Student: What surface does this nanobody cover on its target, a response regulator from Bradyrhizobium?

The target sequence is: MTLSIFLVEDEAVIRMMIADMVESLGHQIAAEAGDIDPALELARSAAFDFAIIDMNLHGLMSFPIADAIAARHIPFIFASGYDSARAADRHQKVLVLQKPFTIDRLQSAIHEAVQAQRN

The starting nanobody is: EVQLVESGGGLVQPGGSLRLSCAASGYTGTFDVMGWYRQAPGKGREFVAAIRNDGRTEYADSVKGRFTISRDNSKNTVYLQMNSLRAEDTAVYYCAAVSYPGFPTLYWGQGTQVTVSS

Predicted structure:
Amino acid sequence: MTLSIFLVEDEAVIRMMIADMVESLGHQIAAEAGDIDPALELARSAAFDFAIIDMNLHGLMSFPIADAIAARHIPFIFASGYDSARAADRHQKVLVLQKPFTIDRLQSAIHEAVQAQRN
Amino acid sequence: EVQLVESGGGLVQPGGSLRLSCAASGYTGTFDVMGWYRQAPGKGREFVAAIRNDGRTEYADSVKGRFTISRDNSKNTVYLQMNSLRAEDTAVYYCAAVSYPGFPTLYWGQGTQVTVSS
Repeated sequence: MTLSIFLVEDEAVIRMMIADMVESLGHQIAAEAGDIDPALELARSAAFDFAIIDMNLHGLMSFPIADAIAARHIPFIFASGYDSARAADRHQKVLVLQKPFTIDRLQSAIHEAVQAQRN
Repeated sequence: EVQLVESGGGLVQPGGSLRLSCAASGYTGTFDVMGWYRQAPGKGREFVAAIRNDGRTEYADSVKGRFTISRDNSKNTVYLQMNSLRAEDTAVYYCAAVSYPGFPTLYWGQGTQVTVSS
């Protein structure tokens, strides 16, 4: 199944690498953002089936972006650098993918998040 | 061990051109993404341009239309052609590269100085 993915990551080279991983898995990139304000606008209005959201964008937490996506009932995962698995209190059941991650781990995380949404 | 070495920096007048090169050694594959960042005195490091293995590119708005990124995968080398240079382009330019087979790793070069001054 091909997903149309919204990707939020503030480091451009890493965002391009993740986009390449997503495409190698047979999915498509629907939209990309590197900052909170553009990401929030896209989270509310862009068409996508899944999202990968960096938990920390330029030192700020991405929870408002996650709130907007959750309100649309679209499945998503967080990506988190370095053991920052605190608290997505209102997002406590959202899968957090620790960076760095392999393409196989990304594939498994997408699959798990899609399955969890359907249940 | 992987090393990225930049070259081609220097002093140039406004409106001039420079071509930066970054050659990788110690890596036998092809990097998935290669790119350039820069850091002006007293500022944080900022993105300039990047290019994927398949040739797709991204540019910072401040350099679009003036800078062109390209790569030669047979030499594990990335280039930055800088035209119409301005004083605000003065910075240390850093090469970056990533590979994701296995664990993703971000590599950095040591930097090359570009100075745009009369």

Tutor: It covers a helical face where target A12, V13, M16, M17 and M21 form a hydrophobic patch, bordered by charged E11, R15, D20 and E23 and a loop carrying P100, F101 and T102. The structures, and every verdict on whether binding rises, falls or holds, are computed rather than measured.

Student: Call the best design so far the parent sequence. Which way does affinity shift with V to I at position 33 and N to S at position 53?

Tutor: Neither way; it is likely unchanged, so the parent sequence stays. Binder I33 touches target V13, M16 and M17 just as valine does, and position 53 makes no lasting contact in either form.

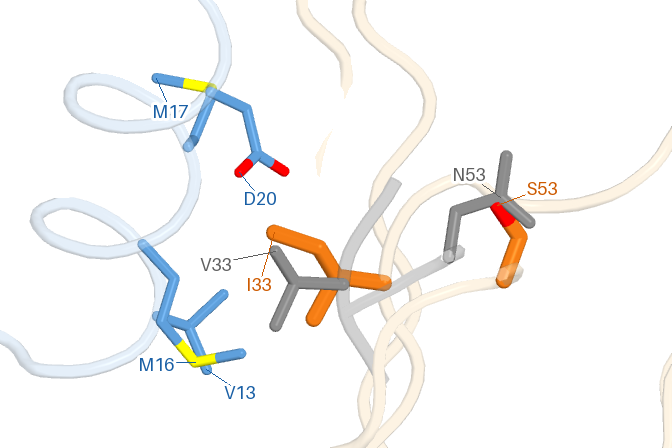
V to I at position 33 and N to S at position 53, with old side chains gray, new ones orange, and target V13, M16, M17 and D20 blue. Each close-up shows one of several predicted models, with close polar atoms joined by dashes; the text follows the consensus of the predictions, so the two can differ.

Student: Does A to L at position 50 raise binding?

Tutor: It doesn't; predicted binding falls sharply, and the mutation is dropped. The small CDR2 alanine rests against target M16, whereas the leucine variant cannot be placed reliably. Crowding is one possible cause.

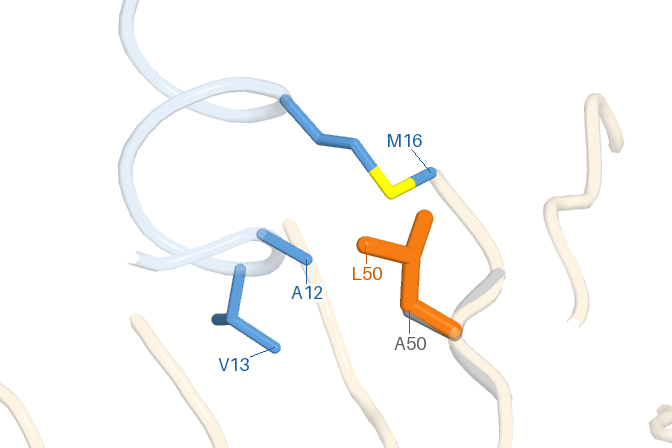
A to L at position 50, overlaid on the parent's pose beside target A12, V13 and M16.

Student: Is a variant with R to G at position 56, Y to R at position 100 and F to Y at position 103 worse than the parent sequence?

Tutor: Yes, it is predicted to be worse and is set aside. Binder G56 loses the salt bridge to target E23. In CDR3, R100 pairs with target D20 but gives up the ring's contact with M17 and M21, while binder residue 103 shifts from target T102 to P100. The new charge pair apparently cannot offset the losses.

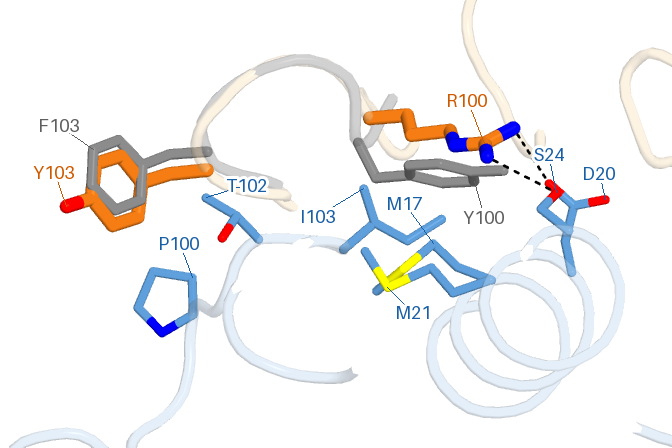
Y to R at position 100 and F to Y at position 103, near target M17, D20, M21, P100 and T102.

Student: Estimate the effect of D to R at position 32, V to L at position 33 and A to L at position 50.

Tutor: They likely maintain binding, so the parent sequence stands. In CDR1, R32 turns a repulsion from target D20 into a salt bridge. Binder L50 spans target A12, V13 and M16, though binder residues 33 and 98 let go of V13. The cost of L50 seems to depend on its company.

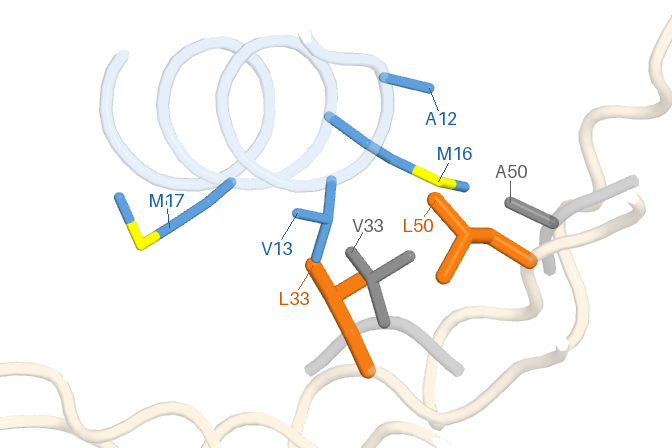
V to L at position 33 and A to L at position 50, with target A12, V13, M16 and M17.

Student: What does R to I at position 52 do to affinity?

Tutor: It greatly lowers predicted affinity, so arginine stays. In CDR2, R52 lies against target M16 and forms salt bridges with D20 and E23. Isoleucine retains only M16. Although new salt bridges form elsewhere, this acidic edge seems to need a positive charge here.

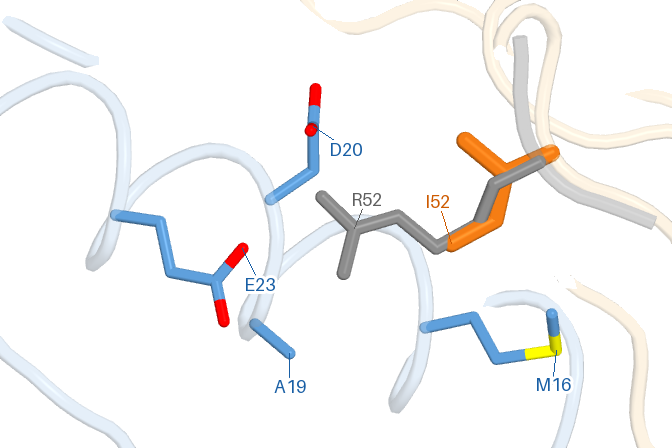
R to I at position 52, with target M16, D20 and E23.

Student: Predict the direction for R to K at position 52 with Y to T at position 100.

Tutor: Downward; affinity likely drops, and neither is kept. Binder K52 holds target D20 but misses E23, and the short T100 loses all of tyrosine's contacts. Either mutation could be responsible.

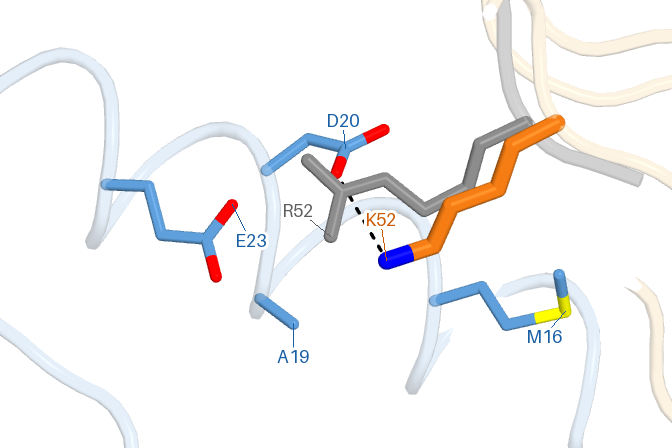
R to K at position 52, with target M16, D20 and E23.

Student: Say whether F to L at position 103 raises binding.

Tutor: It does in the prediction, and this becomes the parent sequence. The CDR3 phenylalanine touches target T102, while leucine nestles against target P100 and F101. A branched side chain may fit that nonpolar part of the loop better.

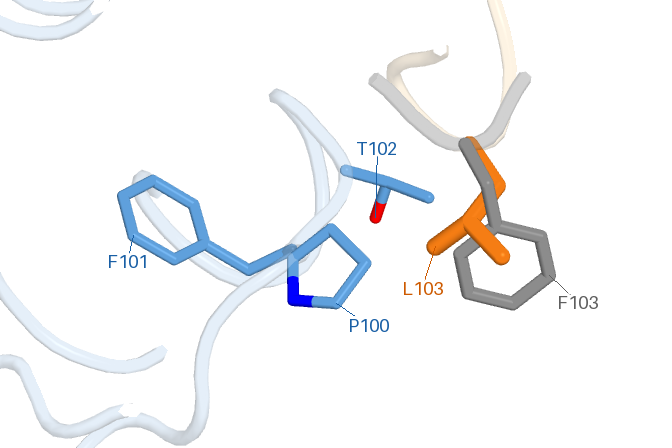
F to L at position 103, with target P100, F101 and T102.

Student: Is binding worse with I to D at position 51, T to G at position 57 and Y to F at position 100?

Tutor: Yes, it is predicted to be far worse, so all are discarded. Without the hydroxyl, binder F100 loses the hydrogen bonds to target D20 and S24, and it touches only M21. Binder I51 and T57 merely graze target M16, and their replacements make no stable contact, but adding charge and flexibility there might unsettle CDR2.

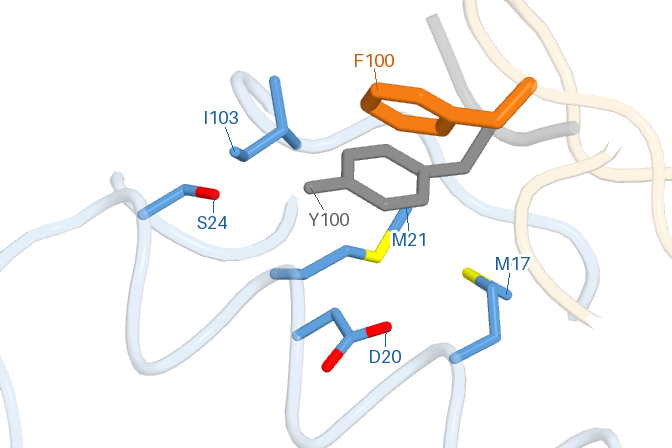
Y to F at position 100, with target M17, D20, M21 and S24.

Student: Does A to L at position 50 with V to S at position 98 improve, impair or maintain binding?

Tutor: It likely impairs it severely, and the parent sequence stays. In CDR3, V98 covers target V13 and M17, which a small polar serine would presumably suit poorly. With no dependable pose for the variant, contacts cannot confirm that.

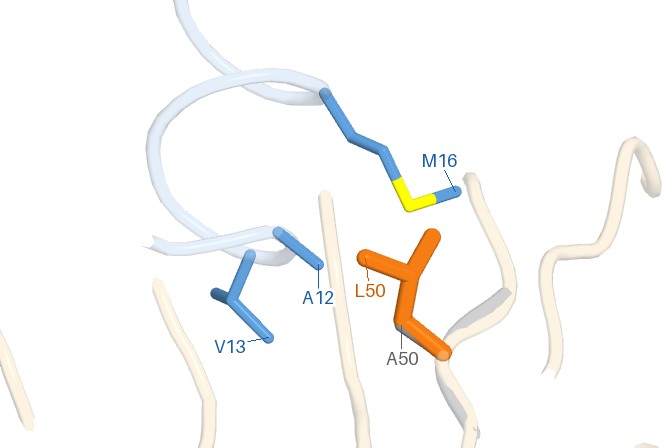
A to L at position 50, superimposed on the parent's pose near target A12, V13 and M16.

Student: What does Y to D at position 100 do?

Tutor: It lowers expected affinity, so tyrosine remains. Aspartate abandons the ring's contacts, including target M17, D20 and M21, and binder L103 also leaves the target loop. A short acid probably cannot cover methionines and may be repelled by target D20.

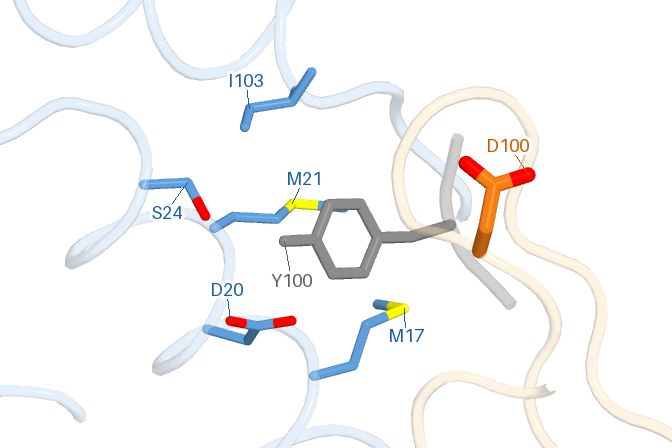
Y to D at position 100, with target M17, D20, M21 and S24.

Student: Which way does affinity move with V to I at position 33 and D to S at position 54?

Tutor: Downward; it likely drops, and neither is retained. Binder I33 keeps valine's partners and S54 removes a repulsion from target E23, but binder Y100 loses touch with target S24 and I103. These contacts don't clearly explain the decline.

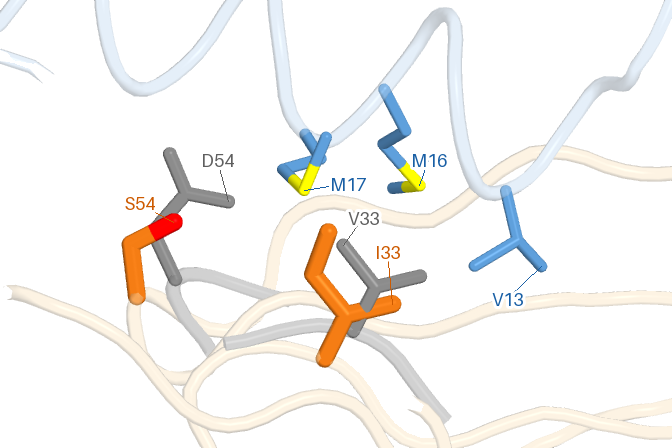
V to I at position 33 and D to S at position 54, with target V13, M16 and M17.

Student: With L103 in the parent sequence, does A to L at position 50 raise binding?

Tutor: It doesn't; modelled binding falls, and the variant is rejected. Leucine reaches beyond target M16 to A12 and V13, but binder V33 loses target V13 and M17, and binder V98 loses V13. The larger residue may hold those valines off the helix.

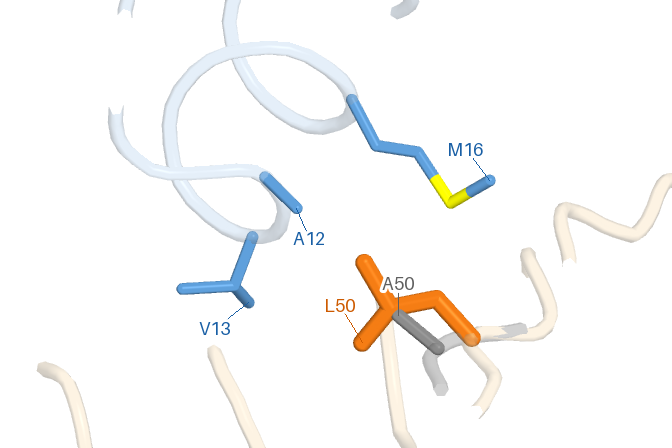
A to L at position 50, with target A12, V13 and M16.

Student: Is the variant with V to I at position 33, A to L at position 50 and V to L at position 98 worse than the parent sequence?

Tutor: No, it is predicted to be better and becomes the parent sequence. Binder L50 again spans target A12, V13 and M16, but now binder I33 and L98 both keep hold of target V13 and M17. Longer neighbours plausibly reach where the valines cannot, though no single mutation can take the credit.

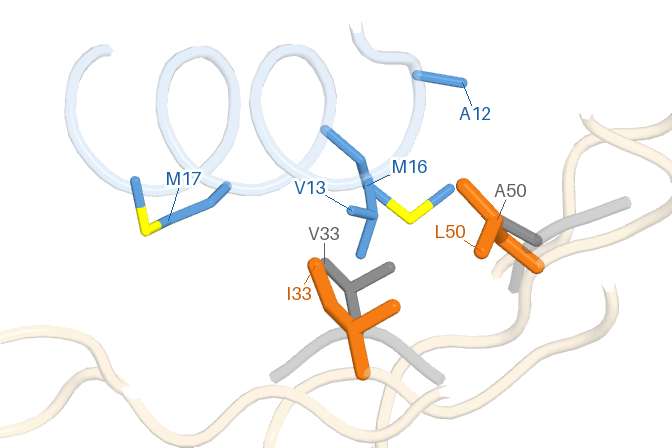
V to I at position 33 and A to L at position 50, with target A12, V13, M16 and M17.

Student: Estimate the effect of Y to I at position 100, L to W at position 103 and P to V at position 104.

Tutor: They likely impair binding greatly, and none is adopted. The parent's CDR3 residues cover target M17, D20, M21, P100 and F101. The variant has no trustworthy placement, so the damage cannot be traced to a particular contact.

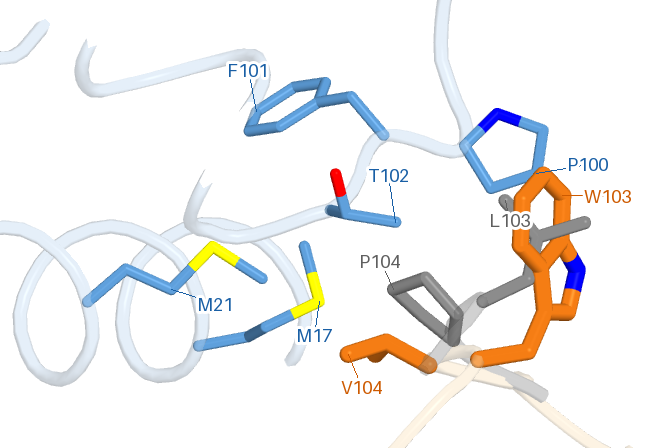
L to W at position 103 and P to V at position 104, with target M17, M21, P100 and F101.

Student: What do D to N at position 32 and P to G at position 101 do to affinity?

Tutor: They raise predicted affinity, and both join the parent sequence. Neither position steadily touches the target before or after, so contacts don't explain it. Less negative charge in CDR1 or a more flexible CDR3 might help.

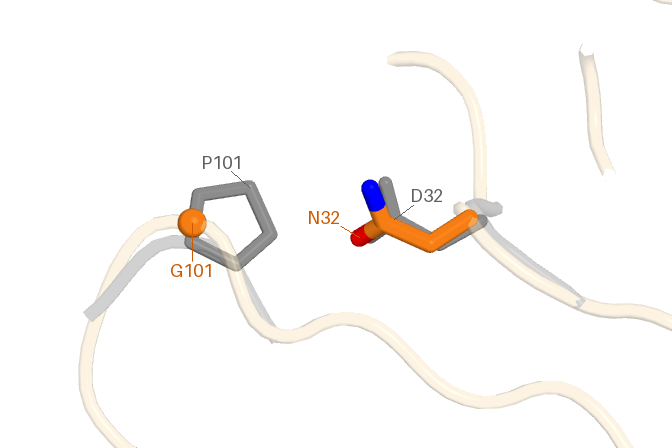
D to N at position 32 and P to G at position 101, with no target residue near enough to draw.

Student: Predict the direction for L to M at position 50.

Tutor: Downward; affinity likely drops steeply, so leucine stays. Methionine meets the same target A12, V13 and M16, but binder L103 loses target F101 and binder L106 loses target V13. Leucine's branched shape may seat the whole interface better, although the visible changes are modest for such a fall.

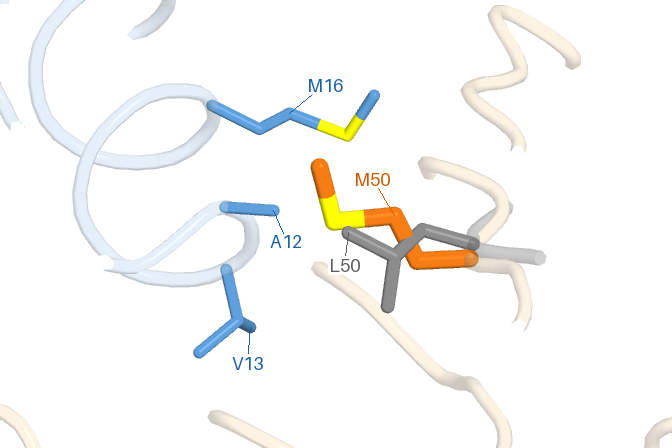
L to M at position 50, with target A12, V13 and M16.

Student: Which design is best overall?

Tutor: The one carrying N32, I33, L50, L98, G101 and L103, which is predicted to bind far better than the start.

Its sequence is: EVQLVESGGGLVQPGGSLRLSCAASGYTGTFNIMGWYRQAPGKGREFVALIRNDGRTEYADSVKGRFTISRDNSKNTVYLQMNSLRAEDTAVYYCAALSYGGLPTLYWGQGTQVTVSS

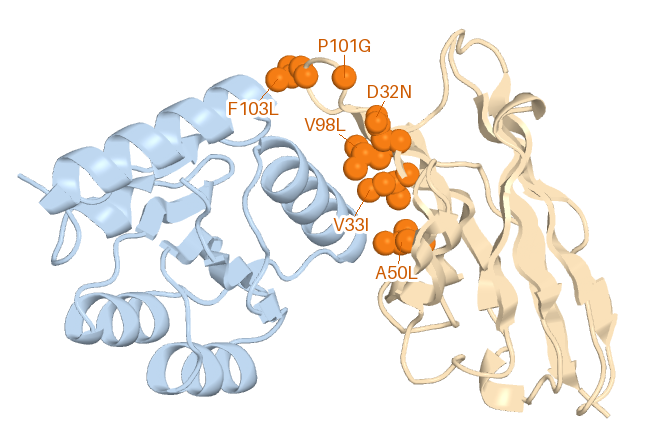
The whole final complex, with the target pale blue, the binder pale orange and side chains that differ from the start as orange spheres.

Student: What does this target want from a binder?

Tutor: The predictions favor branched hydrophobic side chains at binder positions 33, 50 and 98, enlarged together over target A12, V13, M16 and M17. They favor arginine at 52 against target D20 and E23, and tyrosine at 100, whose ring covers methionines while it hydrogen bonds to target D20. Leucine at 103, beside binder P104, suits the target loop, and binder N32 and G101 help as a pair.

Around the rim, binder Y37, F47, R56 and E58 meet target E11, A12, E23 and R15 respectively, though none is tested alone. The predictions argue against enlarging binder position 50 by itself, putting methionine there, removing the charge at 52 or replacing Y100.